# Swapping side chains in an antibody against an M67 metallopeptidase

The target is an M67 family metallopeptidase, or possibly one domain of it, from a Planctomycetota bacterium. The binding site spans a loop, the helical segments beside it and a few strand residues. The binder is an antibody Fv.

Target sequence: MLEVARSIYEEMVAHAERAYPDECCGVMVGRLLGETNRVERIFEAANVAEVRRRDRFEMDPGGILVADGWARANGMDVVGFYHSHPDHPPVPSATDNERARPGFHDGYSFLILSIQKGKHAGGRSWTLSGDRLADEPLQIVAGR

Starting design: VH: EVQLVESGGGLVQPGGSLRLSCAASGFALRLYAIHWVRQAPGKGLEWVASIASFRGKTYYADSVKGRFTISADTSKNTAYLQMNSLRAEDTAVYYCAREDIYNGFAYWGQGTLVTVSS VL: DIQMTQSPSSLSASVGDRVTITCRASQSISNYLAWYQQKPGKAPKLLIYSADDLQSGVPSRFSGSRSGTDFTLTISSLQPEDFATYYCQQYKSKTITFGQGTKVEIK

The two are predicted to dock like this:
């Protein structure tokens, strides 16, 4: 399950809306509490895809490094990643599923934000189950 | 720049032990899965062991399970392969490699030679 | 474990030839397949990932394709620097397996 404060969820939506019509991406940092990934902070990452930015992304490794450094300094962990689907539903693409790797990406939350005509149209969280991404509960909670 | 440097290879007798190191630079080790891949003289590539990013789950080839242990020390940005109960068939060049999230094994070290011989 | 059957084990070719190397997976691996080039005394070099995606810096004469569980590496016009051993690799499962390799030699 992915748990995120409304204000943090809105930060990711704002990032996704600014990037439209390109895919955006970023890192979710927080705490693993049993089977819940609780997001405490996000870090925007540059999409460094050279082609087809509207329907694919490649996260800048420097952005992941920054997020991890902050997480470690604050007694936290990377708990997942987010990206946007411009003009598409918040469901894994074929590329998203091809990139998920059993045994290595287990336990992360993958949040996908749908941005239709430049506006947030929904979000769904996914986790690796066997060899494909499966829907997991998304809880947007009142602030902390 | 991303670099991986293996060390700790050498000559060891059957039944002996050896620890290999994979020193990483230019990236935080814990962000990526690290793999050990070996190549016996004149032979192909054989995967040996992996340690996953962040939460550090480990996986082993059947040929080394119970004898080898992969680990990581994030404070030293270094992965290790502890090899116990070594056999002649473990003689190989041992590579460490970084698996990129989307791009297979794009970064490899230079390899370190392990020779198991009496 | 998922077995990768690579063929041929070796081939001889001339500069300018079209070269084709195949791998068959023992079960579905989707697109979780990579191709590597290795020269003597060197570490392997990633050429192709996700079955058909060209790694940055790799010449466009290299290409990959998939048909079901059959995968192909093609070199459209062999160059002198392409004489090497080539390996396929599946990374679908928790365990990783390589093909046996194909040595490409100059005729």
């Amino acid at each position: 399950m992915l748990e995120v404060a409304r204000s943090i969820y809105e930060e990711m939506v704002a990032h996704a809306e600014r990037a439209y019509p390109d895919e955006c991406c970023g890192v979710m940092v927080g705490r693993l509490l049993g089977e819940t990934n609780r997001v405490e902070r996000i870090f925007e990452a540059a999409n460094v895809a050279e082609v087809r930015r509207r329907d694919r992304f490649e996260m800048d490794p420097g952005g992941i490094l920054v997020a991890d450094g902050w997480a470690r300094a604050n007694g936290m962990d990377v708990v997942g990643f987010y990206h946007s689907h411009p003009d598409h539903p918040p469901v894994p693409s074929a590329t998203d599923n091809e990139r998920a790797r059993p045994g290595f990406h287990d336990g992360y939350s993958f949040l996908i934000l749908s941005i239709q005509k430049g506006k947030h149209a929904g979000g769904r969280s996914w986790t690796l189950s066997g060899d494909r991404l499966a829907d997991e509960p998304l809880q947007i909670v009142a602030g902390r | 720049e991303v670099q991986l440097v293996e060390s700790g290879g050498g000559l060891v007798q059957p039944g002996g032990s050896l620890r290999l190191s994979c020193a990483a630079s230019g990236f935080a080790l814990r962000l990526y899965a690290i793999h050990w891949v070996r190549q016996a003289p004149g032979k192909g590539l054989e995967w040996v062991a992996s340690i996953a990013s962040f939460r550090g789950k480990t996986y082993y080839a059947d040929s080394v399970k119970g004898r080898f242990t992969i680990s990581a020390d994030t404070s030293k940005n270094t992965a290790y392969l502890q090899m116990n109960s070594l056999r002649a068939e473990d003689t190989a060049v041992y590579y460490c490699a970084r698996e990129d999230i989307y791009n297979g094994f794009a970064y490899w070290g230079q390899g370190t030679l392990v020779t198991v011989s009496s | 474990d998922i077995q990768m059957t690579q063929s041929p084990s070796s081939l001889s070719a001339s500069v300018g030839d079209r070269v084709t190397i195949t791998c068959r997976a023992s079960q579905s691996i989707s697109n979780y397949l990579a191709w590597y080039q290795q020269k003597p005394g060197k570490a392997p070099k990633l050429l192709i990932y996700s079955a058909d995606d060209l790694q940055s810096g790799v010449p466009s004469r290299f290409s990959g394709s998939r048909s079901g569980t059959d995968f192909t590496l093609t070199i459209s016009s062999l160059q002198p620097e392409d004489f090497a051993t080539y390996y396929c690799q599946q990374y679908k499962s928790k365990t990783i397996t390589f093909g046996q390799g194909t040595k490409v030699e100059i005729k």

Every structure and every effect on binding described here is a computational prediction, not a measurement. Binder residues carry H: for the heavy chain or L: for the light chain, and unprefixed residues belong to the target. Numbering runs sequentially along each chain rather than following an antibody scheme. Each trial modifies the incumbent, the best design so far, and is compared with it.

## Trial 1: H:F54M

Problem: H:F54, in CDR-H2, packs against Y108 in the target's loop. What is the likely effect of H:F54M?

Solution: Likely a loss in binding, so the starting design stays. The flexible methionine still lies against Y108, and the contacts do not explain the drop.

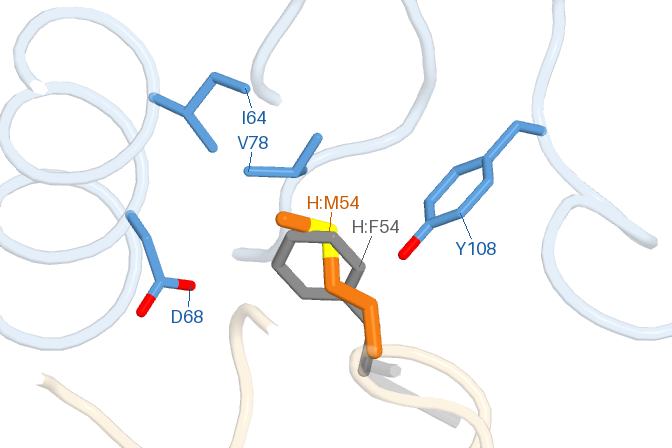
H:F54M near I64, D68, V78 and Y108, with the old side chain in gray, the new one in orange and target residues in blue. Each close-up shows one of several predicted models, with close polar atoms joined by dashes; the text follows the consensus of the predictions, so the two can differ.

## Trial 2: H:Y59M and H:Y102H

Problem: H:Y59, in CDR-H2, rests on G103 and F104 and hydrogen-bonds to the G103 backbone. H:Y102, in CDR-H3, lies against F57 and R99. Do H:Y59M and H:Y102H leave predicted affinity intact?

Solution: No, predicted affinity drops, and both swaps are discarded. The variant has no reliable pose from which to read contacts. Methionine lacks tyrosine's hydroxyl and histidine offers a smaller ring, so either could be responsible.

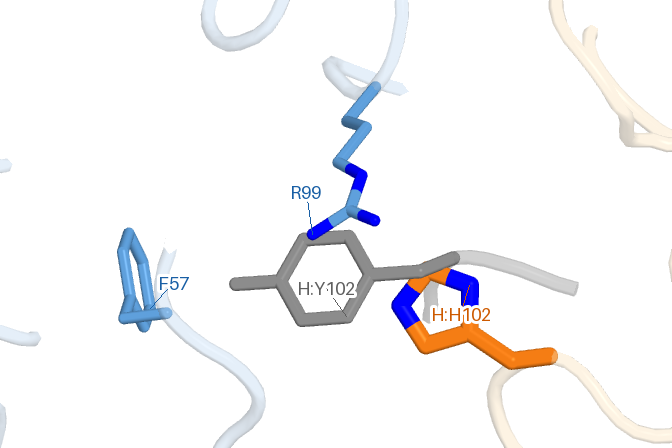
H:Y102H beside F57 and R99.

## Trial 3: H:S50M and H:Y59Q

Problem: H:S50, in CDR-H2, touches F104, while H:Y59 contacts G103 and F104. With H:S50M and H:Y59Q, is the variant expected to gain or lose affinity?

Solution: It is expected to lose affinity, and the incumbent stands. Its placement on the target is uncertain. Methionine may crowd F104, or glutamine may be a poor substitute for a flat ring against the loop.

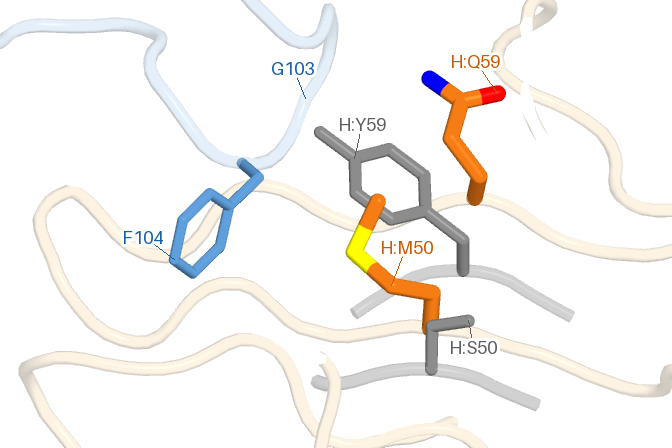
H:Y59Q and H:S50M with G103 and F104.

## Trial 4: H:A52F

Problem: The small H:A52, in CDR-H2, touches F104. Is the H:A52F variant predicted to be a stronger or weaker binder than the incumbent?

Solution: Stronger, by prediction, and it becomes the incumbent. The new ring covers both G103 and F104, and the pose shifts. F104 leaves H:H35 and H:S50 and meets H:E99. H:Y59 trades its hydrogen bond to the G103 backbone for one to D106, which H:K57 now also touches.

Glycine has no side chain, leaving its backbone open to a flat ring. Fuller burial of this patch probably helps, though the rearrangement may contribute too.

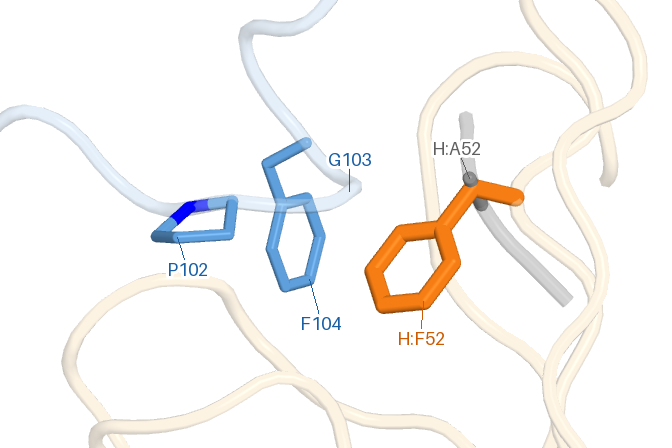
H:A52F beside P102, G103 and F104.

## Trial 5: H:F54V and H:R55D

Problem: H:F54 now sits against V78 and Y108. Its neighbor H:R55 only grazes L32, N37, V78, V79, D106 and G107. Is the pairing of H:F54V and H:R55D predicted to be beneficial, detrimental or neutral?

Solution: Detrimental, with a large predicted loss, and neither swap is kept. No dependable pose emerges. Replacing a positive side chain with a negative one near D106 could cause repulsion, although this trial alone cannot separate that from the smaller valine.

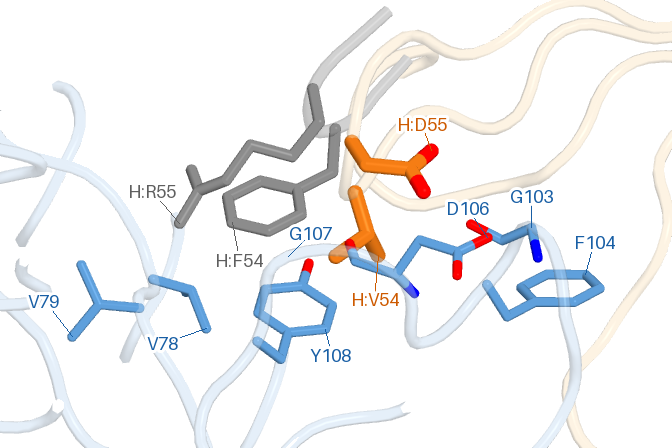
H:R55D and H:F54V laid onto the earlier design's pose, near target residues including V78, V79, D106, G107 and Y108.

## Trial 6: H:A33V

Problem: H:A33, in CDR-H1, lies against F104. What is H:A33V likely to do?

Solution: Likely a large loss in binding, so alanine stays. The variant cannot be placed with confidence. Valine branches close to the backbone and probably intrudes on the space F104 needs, even though it is hydrophobic.

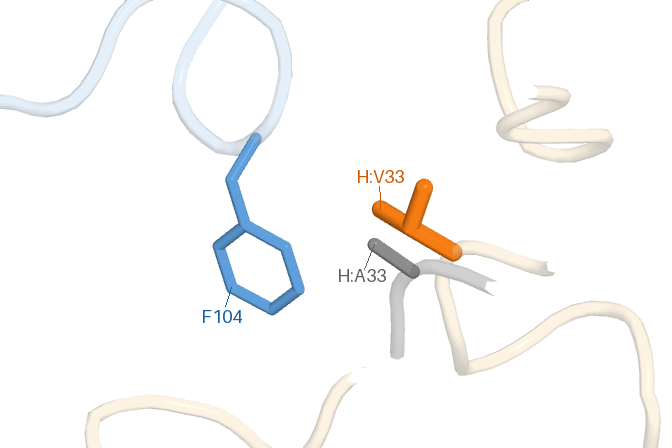
H:A33V next to F104.

## Trial 7: H:D100S

Problem: H:D100, in CDR-H3, merely brushes F104. Does predicted affinity survive H:D100S intact?

Solution: No, it falls, and the aspartate is retained. Serine makes no lasting contact with the target. Next door, H:I101 loses its packing with R101 and H105 and its backbone hydrogen bond to R101, while L:Y32 gains packing and a backbone hydrogen bond at R99. The aspartate may hold CDR-H3 in shape, which would make it matter despite so little direct contact.

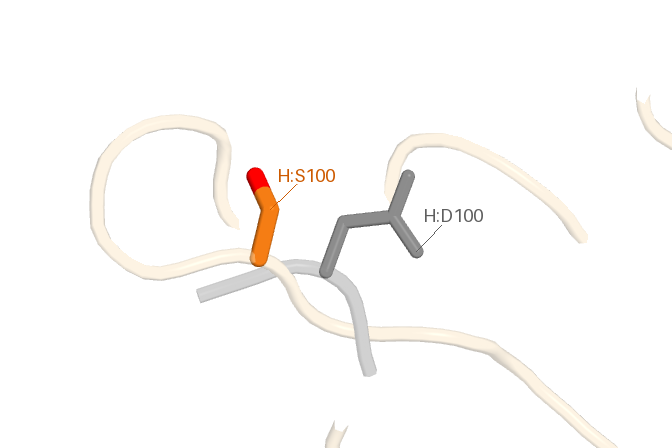
H:D100S, with no target residue close enough to be drawn.

## Trial 8: H:F52S

Problem: H:F52 covers G103 and F104. Does the H:F52S variant gain or lose computed affinity relative to the incumbent?

Solution: It loses computed affinity, so phenylalanine stays. Serine touches F104 and hydrogen-bonds to D106, but leaves G103. The pose shifts: H:H35 and H:S50 return to F104, and H:S53 bonds to its backbone. Meanwhile H:E99 loses F104, and the hydrogen bonds from H:Y59 to D106 and from H:I101 to R101 disappear.

Both alanine and serine fare worse here than phenylalanine, suggesting that broad coverage is worth more than a small polar group's hydrogen bond.

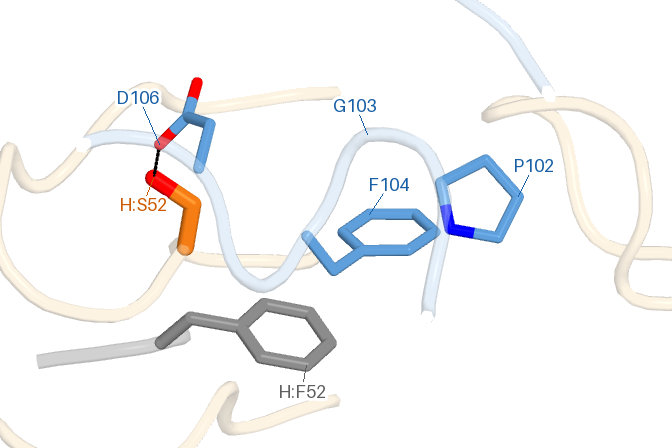
H:F52S with P102, G103, F104 and D106.

## Trial 9: H:R30W and H:F52K

Problem: H:R30, in CDR-H1, lies along the helix residues D68 and R72 and forms a salt bridge with D68. H:F52 rests on G103 and F104. Should H:R30W with H:F52K bind more strongly or more weakly?

Solution: Far more weakly, by prediction, and the incumbent is unchanged. There is no trustworthy pose. Tryptophan cannot form the salt bridge, and lysine brings charge to a largely nonpolar patch, so either swap could be costly.

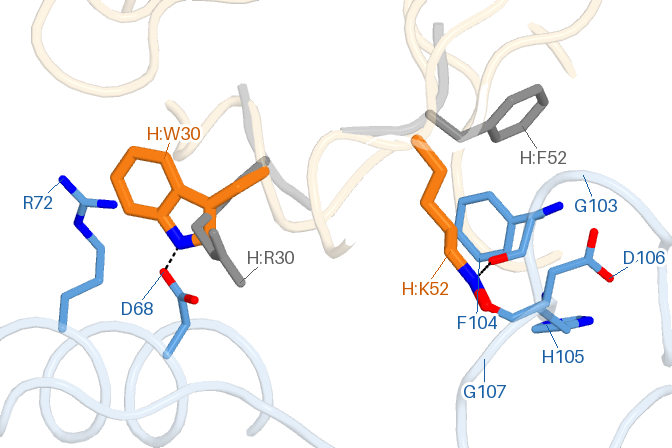
H:F52K and H:R30W with target residues including D68, R72, G103 and F104.

## Trial 10: H:Y59W and L:Y91Q

Problem: H:Y59 touches G103 and hydrogen-bonds to D106. L:Y91, in CDR-L3, bonds to R101 through its own backbone. Which label fits the predicted effect of H:Y59W with L:Y91Q: beneficial, detrimental or neutral?

Solution: Detrimental, with a steep predicted loss, so both tyrosines stay. The pose is again unresolved. Tryptophan may be too bulky and lacks the hydroxyl. Glutamine keeps the backbone but removes a ring that may support it.

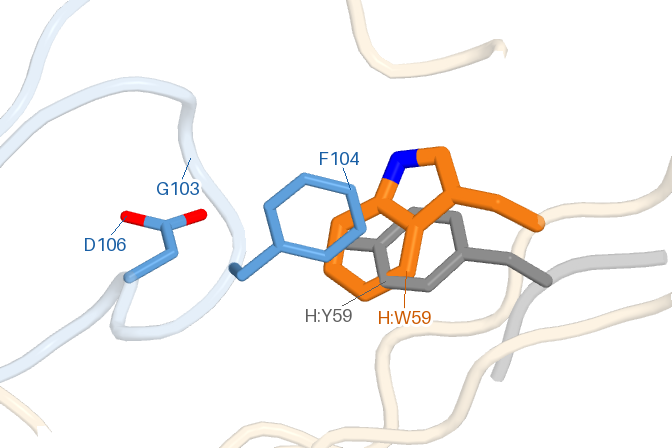
H:Y59W near G103, F104 and D106.

## Trial 11: H:F54V and L:Y91F

Problem: H:F54 contacts V78 and Y108, and the L:Y91 backbone bonds to R101. What is the likely effect of H:F54V with L:Y91F?

Solution: Likely no real change, and the incumbent remains. Valine keeps Y108 but loses V78. L:F91 preserves the backbone bond, which needs no hydroxyl. Because valine is tolerated here, H:R55D becomes the likelier cause of the loss in trial 5.

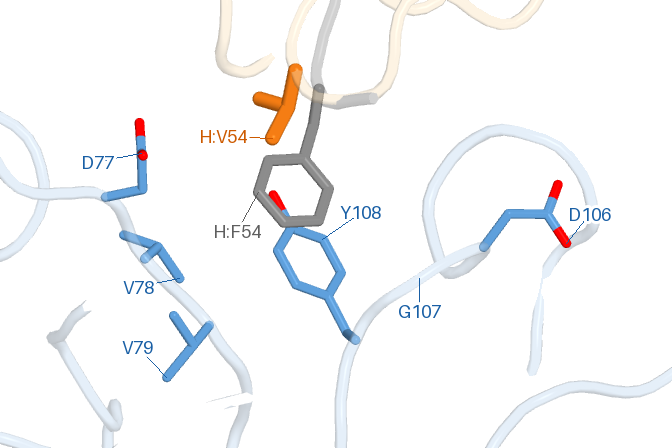
H:F54V near target residues including V78, V79 and Y108.

## Trial 12: H:I101Y

Problem: H:I101, in CDR-H3, nestles against R101, F104 and H105, and its backbone bonds to R101. Does H:I101Y leave modelled affinity intact?

Solution: No, modelled affinity drops, and the swap is set aside. Tyrosine keeps F104 and reaches I64, but gives up R101 and H105. H:Y102 also loses R101. New light-chain contacts, from L:Y32 to R99 and from L:K92 to the A100 backbone, apparently do not compensate. The ring may be too long and rigid for the space isoleucine fills.

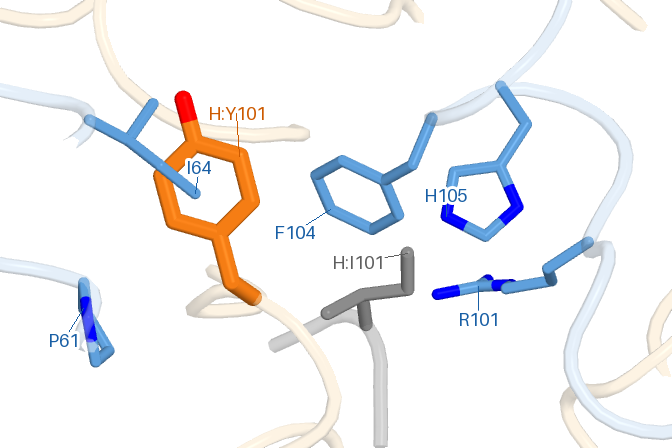
H:I101Y with P61, I64, R101, F104 and H105.

## Trial 13: H:F54M and H:I101L

Problem: H:F54 meets V78 and Y108, while H:I101 meets R101, F104 and H105. Is a variant with H:F54M and H:I101L expected to gain or lose affinity?

Solution: It is expected to gain, and both swaps enter the incumbent. Methionine keeps V78 but leaves Y108. Leucine retains all of isoleucine's contacts, so the contacts do not explain the gain, though different branching may fit more snugly.

H:F54M alone fared worse in trial 1, but that was before H:A52F shifted the pose. Neither swap can take sole credit.

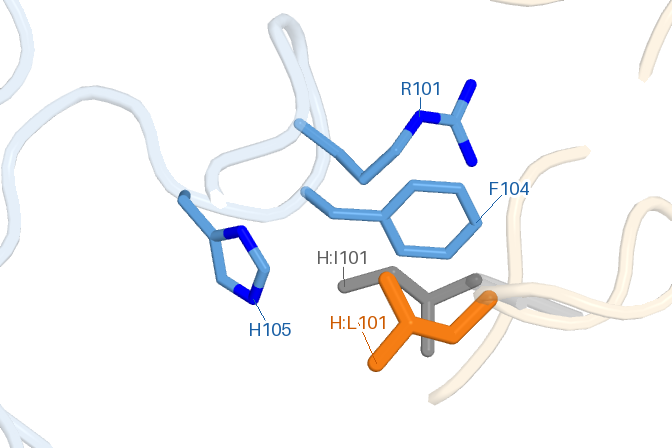
H:I101L beside R101, F104 and H105.

## Trial 14: H:L31I and L:Y32W

Problem: H:L31, in CDR-H1, touches L65 and D68. L:Y32, in CDR-L1, lies against E98 and R101 and hydrogen-bonds to the E98 backbone. With H:L31I and L:Y32W, is the binder predicted to be stronger or weaker?

Solution: Stronger, by prediction, and both swaps are adopted. Isoleucine meets P61, I64 and L65, a nonpolar face of the helix. Tryptophan keeps the E98 hydrogen bond and packs against R99 and R101. Elsewhere H:M54 reaches I64 and the L:S93 backbone bonds to R101, while H:L101 loses its bond to R101, and H:Y102 loses its R99 bond and R101 packing.

Better hydrophobic matching and a broad ring against the arginines are both plausible causes, and their shares are unknown.

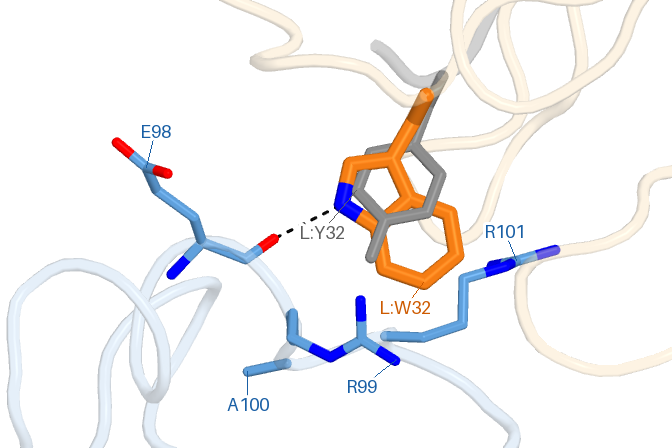
L:Y32W with E98, R99, A100 and R101.

## The resulting design

The best design carries H:L31I, H:A52F, H:F54M, H:I101L and L:Y32W. It is predicted to bind far better than the starting design, with a confidently modelled interface.

Final design: VH: EVQLVESGGGLVQPGGSLRLSCAASGFALRIYAIHWVRQAPGKGLEWVASIFSMRGKTYYADSVKGRFTISADTSKNTAYLQMNSLRAEDTAVYYCAREDLYNGFAYWGQGTLVTVSS VL: DIQMTQSPSSLSASVGDRVTITCRASQSISNWLAWYQQKPGKAPKLLIYSADDLQSGVPSRFSGSRSGTDFTLTISSLQPEDFATYYCQQYKSKTITFGQGTKVEIK

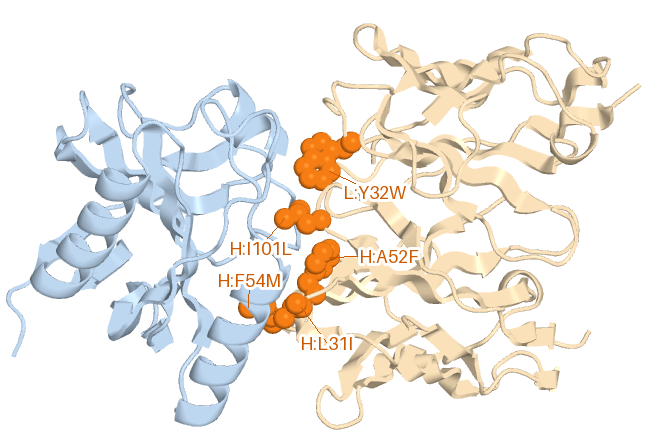
The whole final complex, with the target in pale blue, the binder in pale orange and side chains that differ from the start as orange spheres.

## What this target wants

The predictions favor a close fit around G103 and F104: an aromatic ring at H:52, a small alanine at H:33, and an aliphatic side chain such as leucine at H:101. Tyrosine at H:59 adds a hydrogen bond to D106, though its replacements were tested only alongside other swaps.

R101 is held by a salt bridge from H:E99 and by backbone hydrogen bonds from L:Y91 and L:S93. Aromatic rings at L:32 and H:102 cover R99, with L:W32 also lying against R101. On the helix, the favored design places hydrophobic H:I31 and H:M54 against I64 and pairs H:R30 with D68. H:54 appears fairly tolerant of different nonpolar side chains in the shifted pose.

The predictions argue against valine at H:33, small residues at H:52, tyrosine at H:101 and serine in place of H:D100. Less certainly, because the swaps came in pairs, they discourage an acid at H:55, lysine at H:52, and losing either the arginine at H:30 or the ring at L:91.